# Side-chain substitutions in a nanobody against a DUF1934 protein

The target was a DUF1934 domain-containing protein from Abiotrophia.

Target sequence: MRRVSIDLQVEQQIIYPDSQQVERYDHKTQAVLLELESFTKLTYQNLNQEPVEVKWLPQADGSTQIQVSQAQGILLFVPNQETTTSYQTPQGSWTLSVHTQHLHWHFEPADQPGKTRYALTIDYQLKNDQELLGNYRFRLIYVA

Starting nanobody, numbered sequentially along the chain: EVQLVESGGGLVQAGGSLRLSCVASGIITDKSIMAWYRQPPGNERDWVATIFGEKIEYADSVKGRFTVSRDNAKNTLYLQMNSLEPEDTATYYCWDLLRFIWGQGTLVTVSS

A model of the two together, with the target as the first chain:
């Protein structure tokens, strides 16, 4: 078990289907990394200083799912599958589909001795029913 | 990077009206899912209204008094607030679901 504070690079790319406009967001922040036998968790603040939690969820078949939790909702990324997320309001709710196109967890030796550079990349789509709302690339990069 | 900037807040007497604006520095469309939230002093942020295409939902506390509209050509979301009461006093925030971002807020104070 390890609990450490790390420097985190957060990247997000959004491609909108109608305009093909590409938006990129890139920021650096402090994060808390928690490594347990059963899962790994990373917690940081987004650009609006609200907490984001990213969990690596190992599965019995050897695959890994990623869960990203924020106040407004939870995104579950299952490789090559669709999951759902709901945005609840007192008056109603929206259910969006999250289609994970690619999920890649990469690591290599870091410049610092005894440390590893990690990069998580998730390519996914958000849909409302059958309507594509956006194509996303989400990346986390850190040394630990 | 796209930012949301709210404006139009201020001091108003009970029974008055204000129109808030939220200008996005990027494109908004009919596929955008955008919302207004408010945070009363010392309290949690409360949902006010959401717009997605032509579908608009309102919190019960503001139904009939507040109206949301969107001008995609100006990348702007509006909140028209009528019949304001002191309990409407809050910092009002704009939220863009697809971008997962908030604006910095605009303060509305309703005096009795």
């Amino acid at each position: 078990m390890r609990r450490v504070s790390i420097d985190l690079q957060v990247e997000q790319q959004i491609i909108y289907p109608d305009s093909q406009q590409v938006e990129r967001y890139d920021h650096k922040t402090q994060a808390v990394l928690l490594e347990l036998e059963s899962f790994t968790k990373l917690t940081y603040q987004n650009l609006n200083q609200e907490p984001v939690e990213v969990k690596w969820l190992p599965q019995a078949d050897g695959s890994t799912q990623i869960q990203v939790s924020q106040a407004q909702g939870i995104l579950l990324f299952v490789p090559n599958q669709e999951t759902t997320t709901s945005y609840q309001t007192p008056q109603g709710s929206w259910t969006l589909s999250v289609h994970t196109q690619h999920l890649h967890w990469h690591f290599e030796p870091a410049d610092q001795p005894g440390k590893t550079r990690y990069a998580l990349t998730i390519d996914y789509q958000l849909k409302n029913d059958q309507e594509l709302l956006g194509n996303y690339r989400f990346r986390l990069i850190y040394v630990a | 990077e796209v930012q949301l900037v709210e404006s139009g807040g201020g001091l108003v007497q009970a029974g008055g009206s204000l129109r808030l604006s939220c200008v996005a520095s990027g494109i908004i469309t009919d596929k955008s899912i955008m919302a207004w939230y408010r945070q009363p002093p010392g309290n949690e942020r409360d949902w006010v209204a959401t717009i997605f295409g032509e579908k608009i939902e309102y919190a019960d506390s503001v139904k009939g008094r507040f109206t949301v509209s969107r001008d995609n050509a100006k990348n702007t979301l509006y909140l028209q607030m009528n019949s304001l009461e002191p309990e409407d006093t809050a910092t009002y925030y704009c939220w863009d679901l697809l971008r997962f971002i908030w604006g910095q807020g605009t303060l509305v104070t309703v005096s009795s």

All structures and binding effects below were computed, and experiments might tell a different story.

## 1. Tyr58Phe+Leu97Thr+Arg99Glu

The starting nanobody served as the template. Its CDR2 Tyr58 grazed target Gln91, and in CDR3 Leu97 lay against target Tyr87, while Arg99 contacted target Ile14, hydrogen-bonded to Tyr16 and formed a salt bridge with Glu23. Computed binding fell sharply. No reliable pose emerged, but replacing an ion pair with two neighbouring acids was a plausible cause.

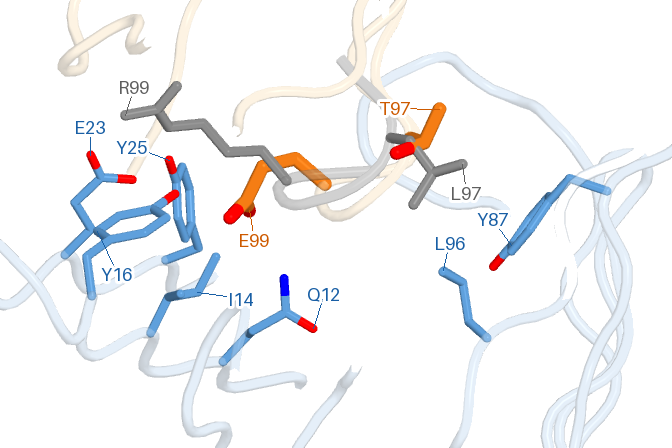
Arg99Glu and Leu97Thr overlaid on the template's pose near target Tyr16, Glu23 and Tyr87, with old side chains gray, new ones orange and target residues blue. Here and below, any dashes link polar atoms that lie close in one sampled model; the text goes by what most predictions agree on, which may be fewer bonds.

## 2. Ile33Arg+Leu97Asp

The nanobody's Ile33, in CDR1, touched target Leu96, and its Leu97 touched target Tyr87. The pair was predicted to be severely damaging. The model could not place this mutant confidently, perhaps because burying charges against a hydrophobic surface costs them their hydration.

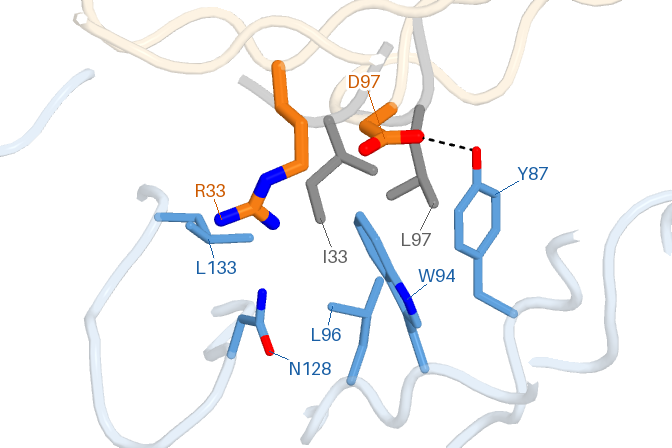
Ile33Arg and Leu97Asp with target Tyr87, Trp94 and Leu96.

## 3. Ile33Leu+Glu57Leu+Leu97Tyr

Binder residues Ile33, Glu57 (CDR2) and Leu97 rested on target Leu96, Trp94 and Tyr87, respectively. These substitutions were predicted to be beneficial, and the mutant became the template. Leu33 now met target Tyr87 and Trp94, while Leu57 and Tyr97 kept their predecessors' partners. Leucine probably suited the tryptophan ring better than a carboxylate, although no substitution could be credited alone.

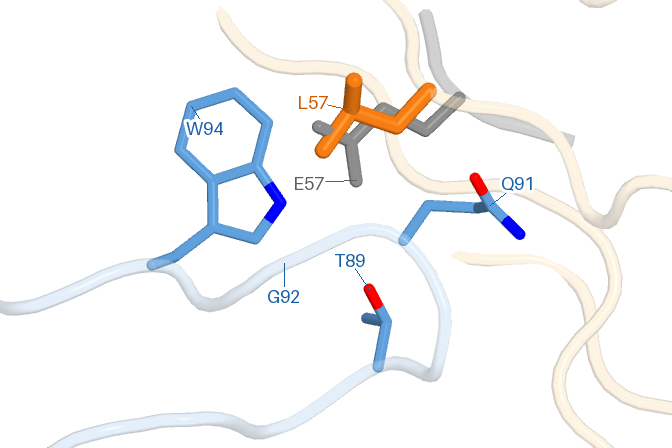
Glu57Leu beside target Gly92 and Trp94.

## 4. Thr29Asn+Lys55Arg

Thr29 in CDR1 had no stable partner, whereas Lys55 in CDR2 lay on target Trp94. Computed binding went up, and both substitutions were carried forward. Asn29 only brushed target Asp18. Arg55 stayed on Trp94 and added a hydrogen bond to the target's Ser93 backbone, a likely contribution from a flat guanidinium group that can both stack and donate hydrogen bonds.

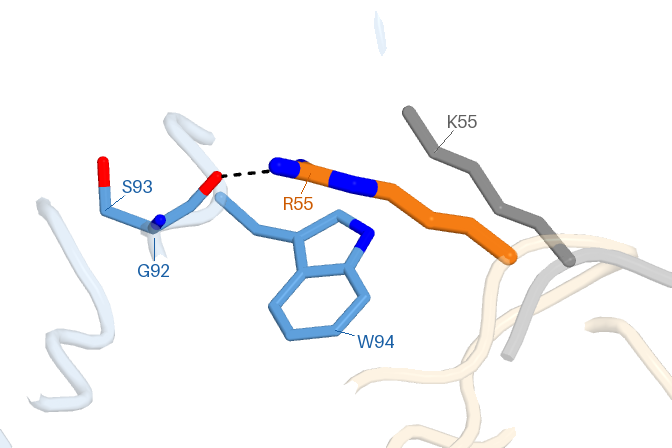
Lys55Arg with target Ser93 and Trp94.

## 5. Tyr58Ser+Leu98Val

The template's Tyr58 lightly touched target Gln91, and its CDR3 Leu98 contacted target Leu133. This combination was expected to hurt badly. Val98 kept Leu133, reached target Tyr16 and made a backbone hydrogen bond to Tyr136. However, binder Leu33 and framework Tyr37 both lost target Tyr87, suggesting that the smaller side chains unsettled the fit elsewhere.

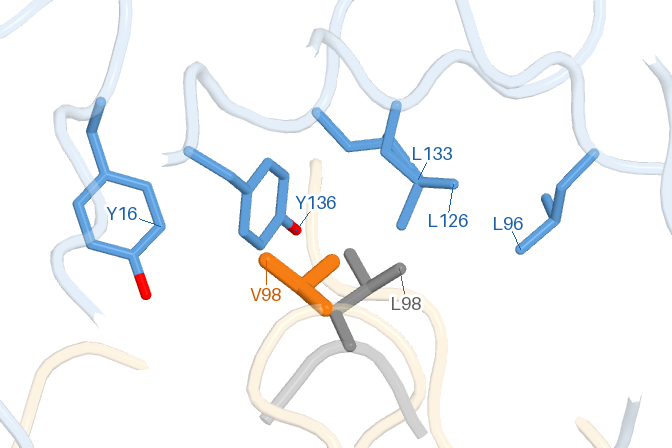
Leu98Val among target Tyr16, Leu133 and Tyr136.

## 6. Leu98Phe

Here binder Leu98, the neighbour of target Leu133, was changed alone. The substitution was predicted to be deleterious. Phe98 reached target Leu96 and Leu126 as well as Leu133, but binder Tyr97 lost its own contact with Leu96. The larger ring may have competed with its neighbour for space.

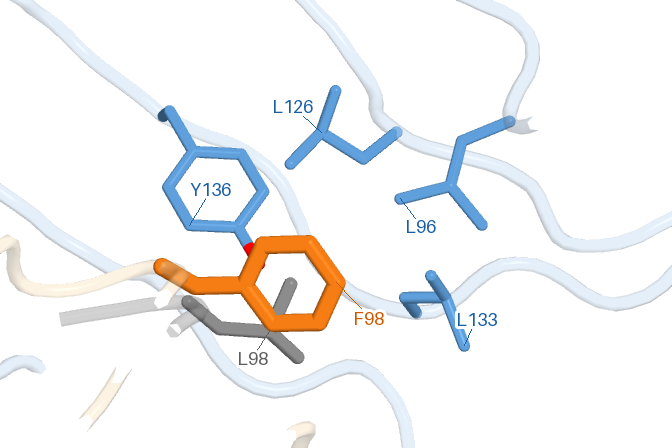
Leu98Phe facing target Leu96, Leu126 and Leu133.

## 7. Leu57Trp+Tyr97Ile+Arg99Asn

In the template, Leu57 covered target Gly92 and Trp94, Tyr97 met target Tyr87 and Leu96, and Arg99 engaged target Tyr16 and Glu23. Computed binding dropped steeply. The pose shifted: Trp57 moved to target Gln91, Ile97 made only a backbone hydrogen bond to target Gln72, and Asn99 contacted target Ile14 and Tyr136. Losing the aromatic packing and the salt bridge together probably explained the decline.

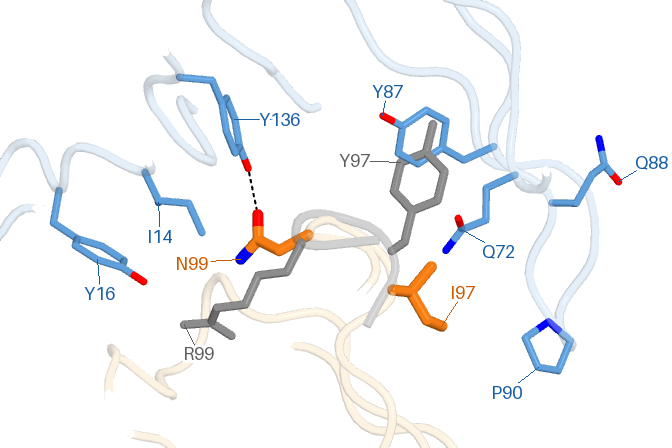
Arg99Asn and Tyr97Ile with target Ile14, Gln72, Tyr87 and Tyr136.

## 8. Ala35Met+Phe52Tyr+Leu98Val

Ala35 in CDR1 skimmed target Tyr87, Phe52 in CDR2 sat among target Trp94, Leu96, Asn128 and Leu133, and binder Leu98 touched Leu133. The mutant was predicted to be strongly deleterious. Met35 found no steady partner, and Tyr52 gained a hydrogen bond to target Glu131 but lost Leu96. As in mutant 5, binder Leu33 left target Tyr87, casting suspicion on the shared Val98 without isolating it.

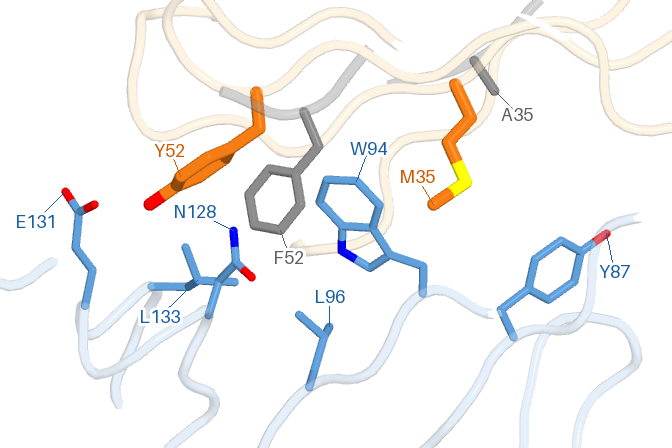
Phe52Tyr and Ala35Met with target Tyr87, Trp94, Leu96 and Glu131.

## 9. Phe100Gln

The template's CDR3 Phe100 made only glancing contact with target Asn48 and Gln70. Its replacement was predicted to be advantageous and entered the template. Gln100 lightly touched the same residues and target Gln72, so contacts alone did not explain the gain. An amide may simply have suited these polar surroundings better than a poorly buried ring.

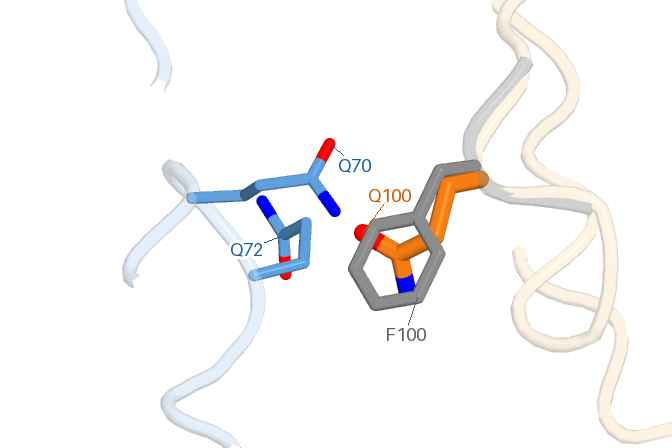
Phe100Gln near target Gln70 and Gln72.

## 10. Leu33Phe+Thr50Val+Trp95His

Binder Leu33 touched target Tyr87, CDR2 Thr50 hydrogen-bonded to Tyr87 and contacted target Trp94, and CDR3 Trp95 rested on target Gln72. Together the substitutions were expected to hurt greatly. Phe33 and Val50 both met the two aromatic rings, and His95 kept Gln72. Valine has no hydroxyl, however, and the lost bond to Tyr87 may have contributed, as may the loss of binder Tyr37's bond to Gln72.

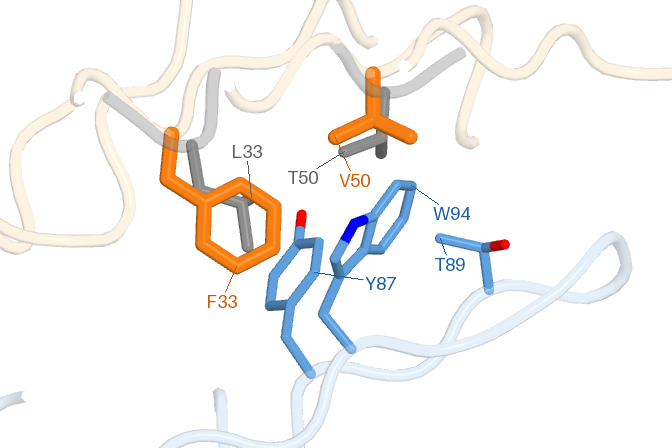
Thr50Val and Leu33Phe beside target Tyr87 and Trp94.

## 11. Leu57Phe+Tyr58Val

These adjacent CDR2 residues differed in involvement: Leu57 lay on target Gly92 and Trp94, while Tyr58 just reached target Gln91. Computed binding went far down. Phe57 kept Trp94 but exchanged Gly92 for Gln91, and binder Phe52 lost target Leu96. As with Trp57, a ring may have been too bulky here, though Val58 could also have been responsible.

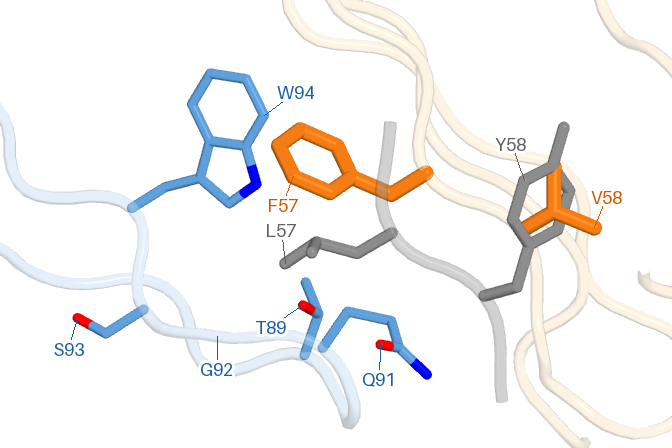
Leu57Phe and Tyr58Val with target Gln91, Gly92 and Trp94.

## 12. Arg55Leu+Gln100Phe

Binder Arg55 held the target's Ser93 backbone and Trp94 ring, and binder Gln100 bordered target Asn48, Gln70 and Gln72. The pair was predicted to be highly damaging. Leu55 lost the hydrogen bond and scarcely reached Trp94, while Phe100 leaned on Gln70. Undoing the gain of mutant 9 probably compounded the loss of the arginine.

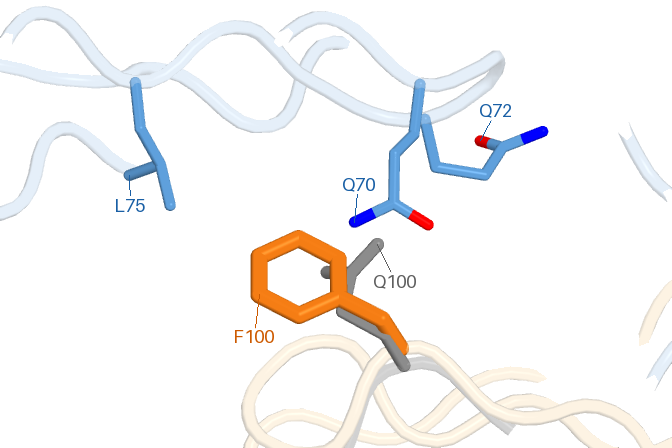
Gln100Phe with target Gln70, Gln72 and Leu75.

## 13. Ala35Val+Tyr97Lys

The template's Ala35 grazed target Tyr87, and its Tyr97 spanned target Tyr87 and Leu96. Computed binding went down. Val35 remained marginal, Lys97 kept only Tyr87, and binder Tyr37 lost its hydrogen bonds to target Gln72 and Tyr87. A flexible, charged chain was probably a poor replacement for a ring on this hydrophobic patch.

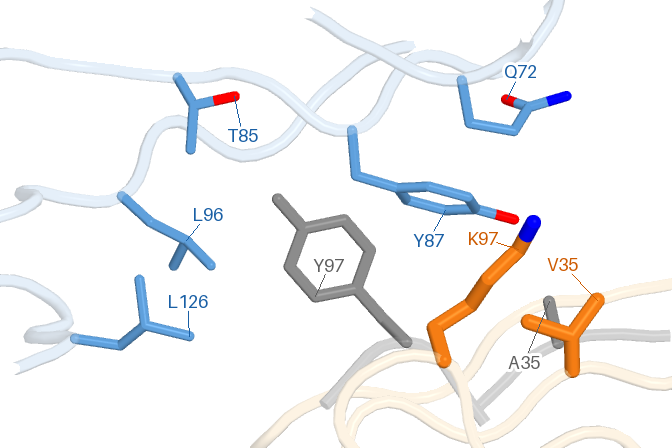
Tyr97Lys and Ala35Val near target Gln72, Tyr87 and Leu96.

## 14. Arg55Tyr+Leu98His

Binder Arg55 engaged target Ser93 and Trp94. Binder Leu98 now contacted target Tyr16 and Leu133 and made a backbone hydrogen bond to Tyr136. Replacing both was expected to hurt. Tyr55 lost Ser93 and only brushed Trp94, while His98 kept Leu133 and bonded to Tyr136 but lost Tyr16. Neither ring seemed to reproduce the original fit.

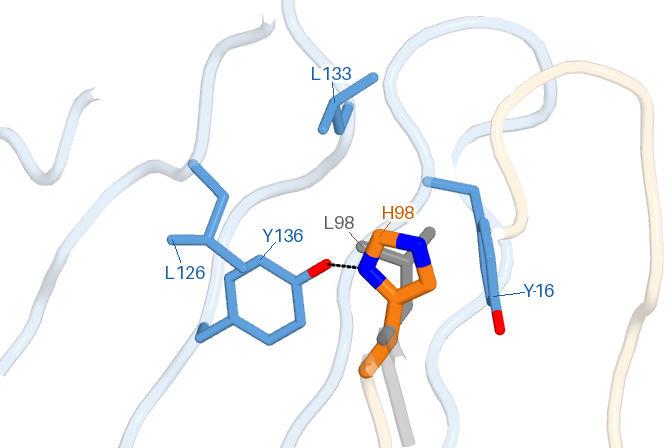
Leu98His among target Tyr16, Leu133 and Tyr136.

## 15. Tyr58Arg

Binder Tyr58, with its slight contact to target Gln91, was substituted alone. The change was predicted to be neutral, and the template was retained. Arg58 was equally peripheral, although framework Lys63 lost its hydrogen bond to Gln91. This tolerance suggested that the tyrosine ring itself mattered little.

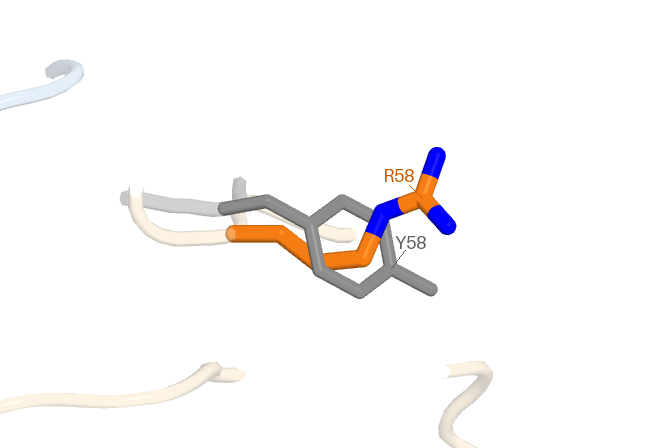
Tyr58Arg, with no target residue close enough to be drawn.

## The resulting design

The best design was mutant 9, carrying Thr29Asn+Ile33Leu+Lys55Arg+Glu57Leu+Leu97Tyr+Phe100Gln. Its predicted binding was far better than that of the starting nanobody, and its interface was modelled with confidence.

Final sequence: EVQLVESGGGLVQAGGSLRLSCVASGIINDKSLMAWYRQPPGNERDWVATIFGERILYADSVKGRFTVSRDNAKNTLYLQMNSLEPEDTATYYCWDYLRQIWGQGTLVTVSS

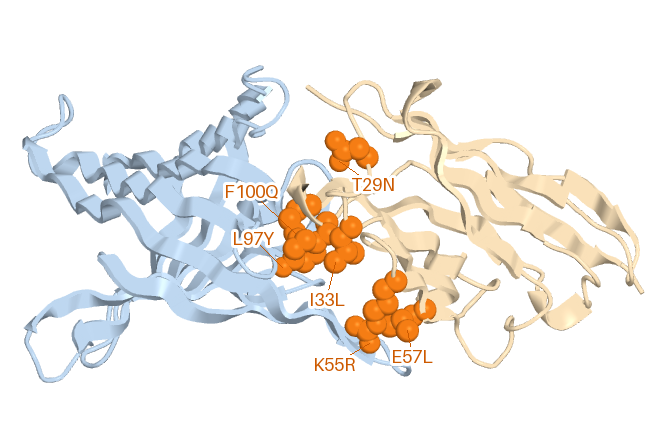
The final complex, with the target pale blue, the nanobody pale orange and side chains differing from the start as orange spheres.

## What the predictions favored

The target's hydrophobic surface of Tyr87, Trp94, Leu96 and Leu133 was best matched by leucines at binder positions 33, 57 and 98, with Phe52 and Tyr97. Binder Tyr37 and Thr50 supplied hydroxyls for target Tyr87, and Arg55 combined contact with target Trp94 and a bond to the Ser93 backbone.

Around this core, the favored design paired binder Arg99, Lys31 and Arg45 with target Glu23, Asp18/Glu131 and Glu50, respectively. Framework Trp47 covered target residues 89 to 91, and Trp102 met target Asn48 and Glu50. Binder position 100 preferred glutamine to phenylalanine, while position 58 accepted arginine.

The predictions disfavored phenylalanine at binder position 98. Less certainly, since these substitutions came in groups, they argued against charges at 33 or 97, rings at 57, valine at 98, and giving up the Thr50 hydroxyl or either arginine at 55 and 99.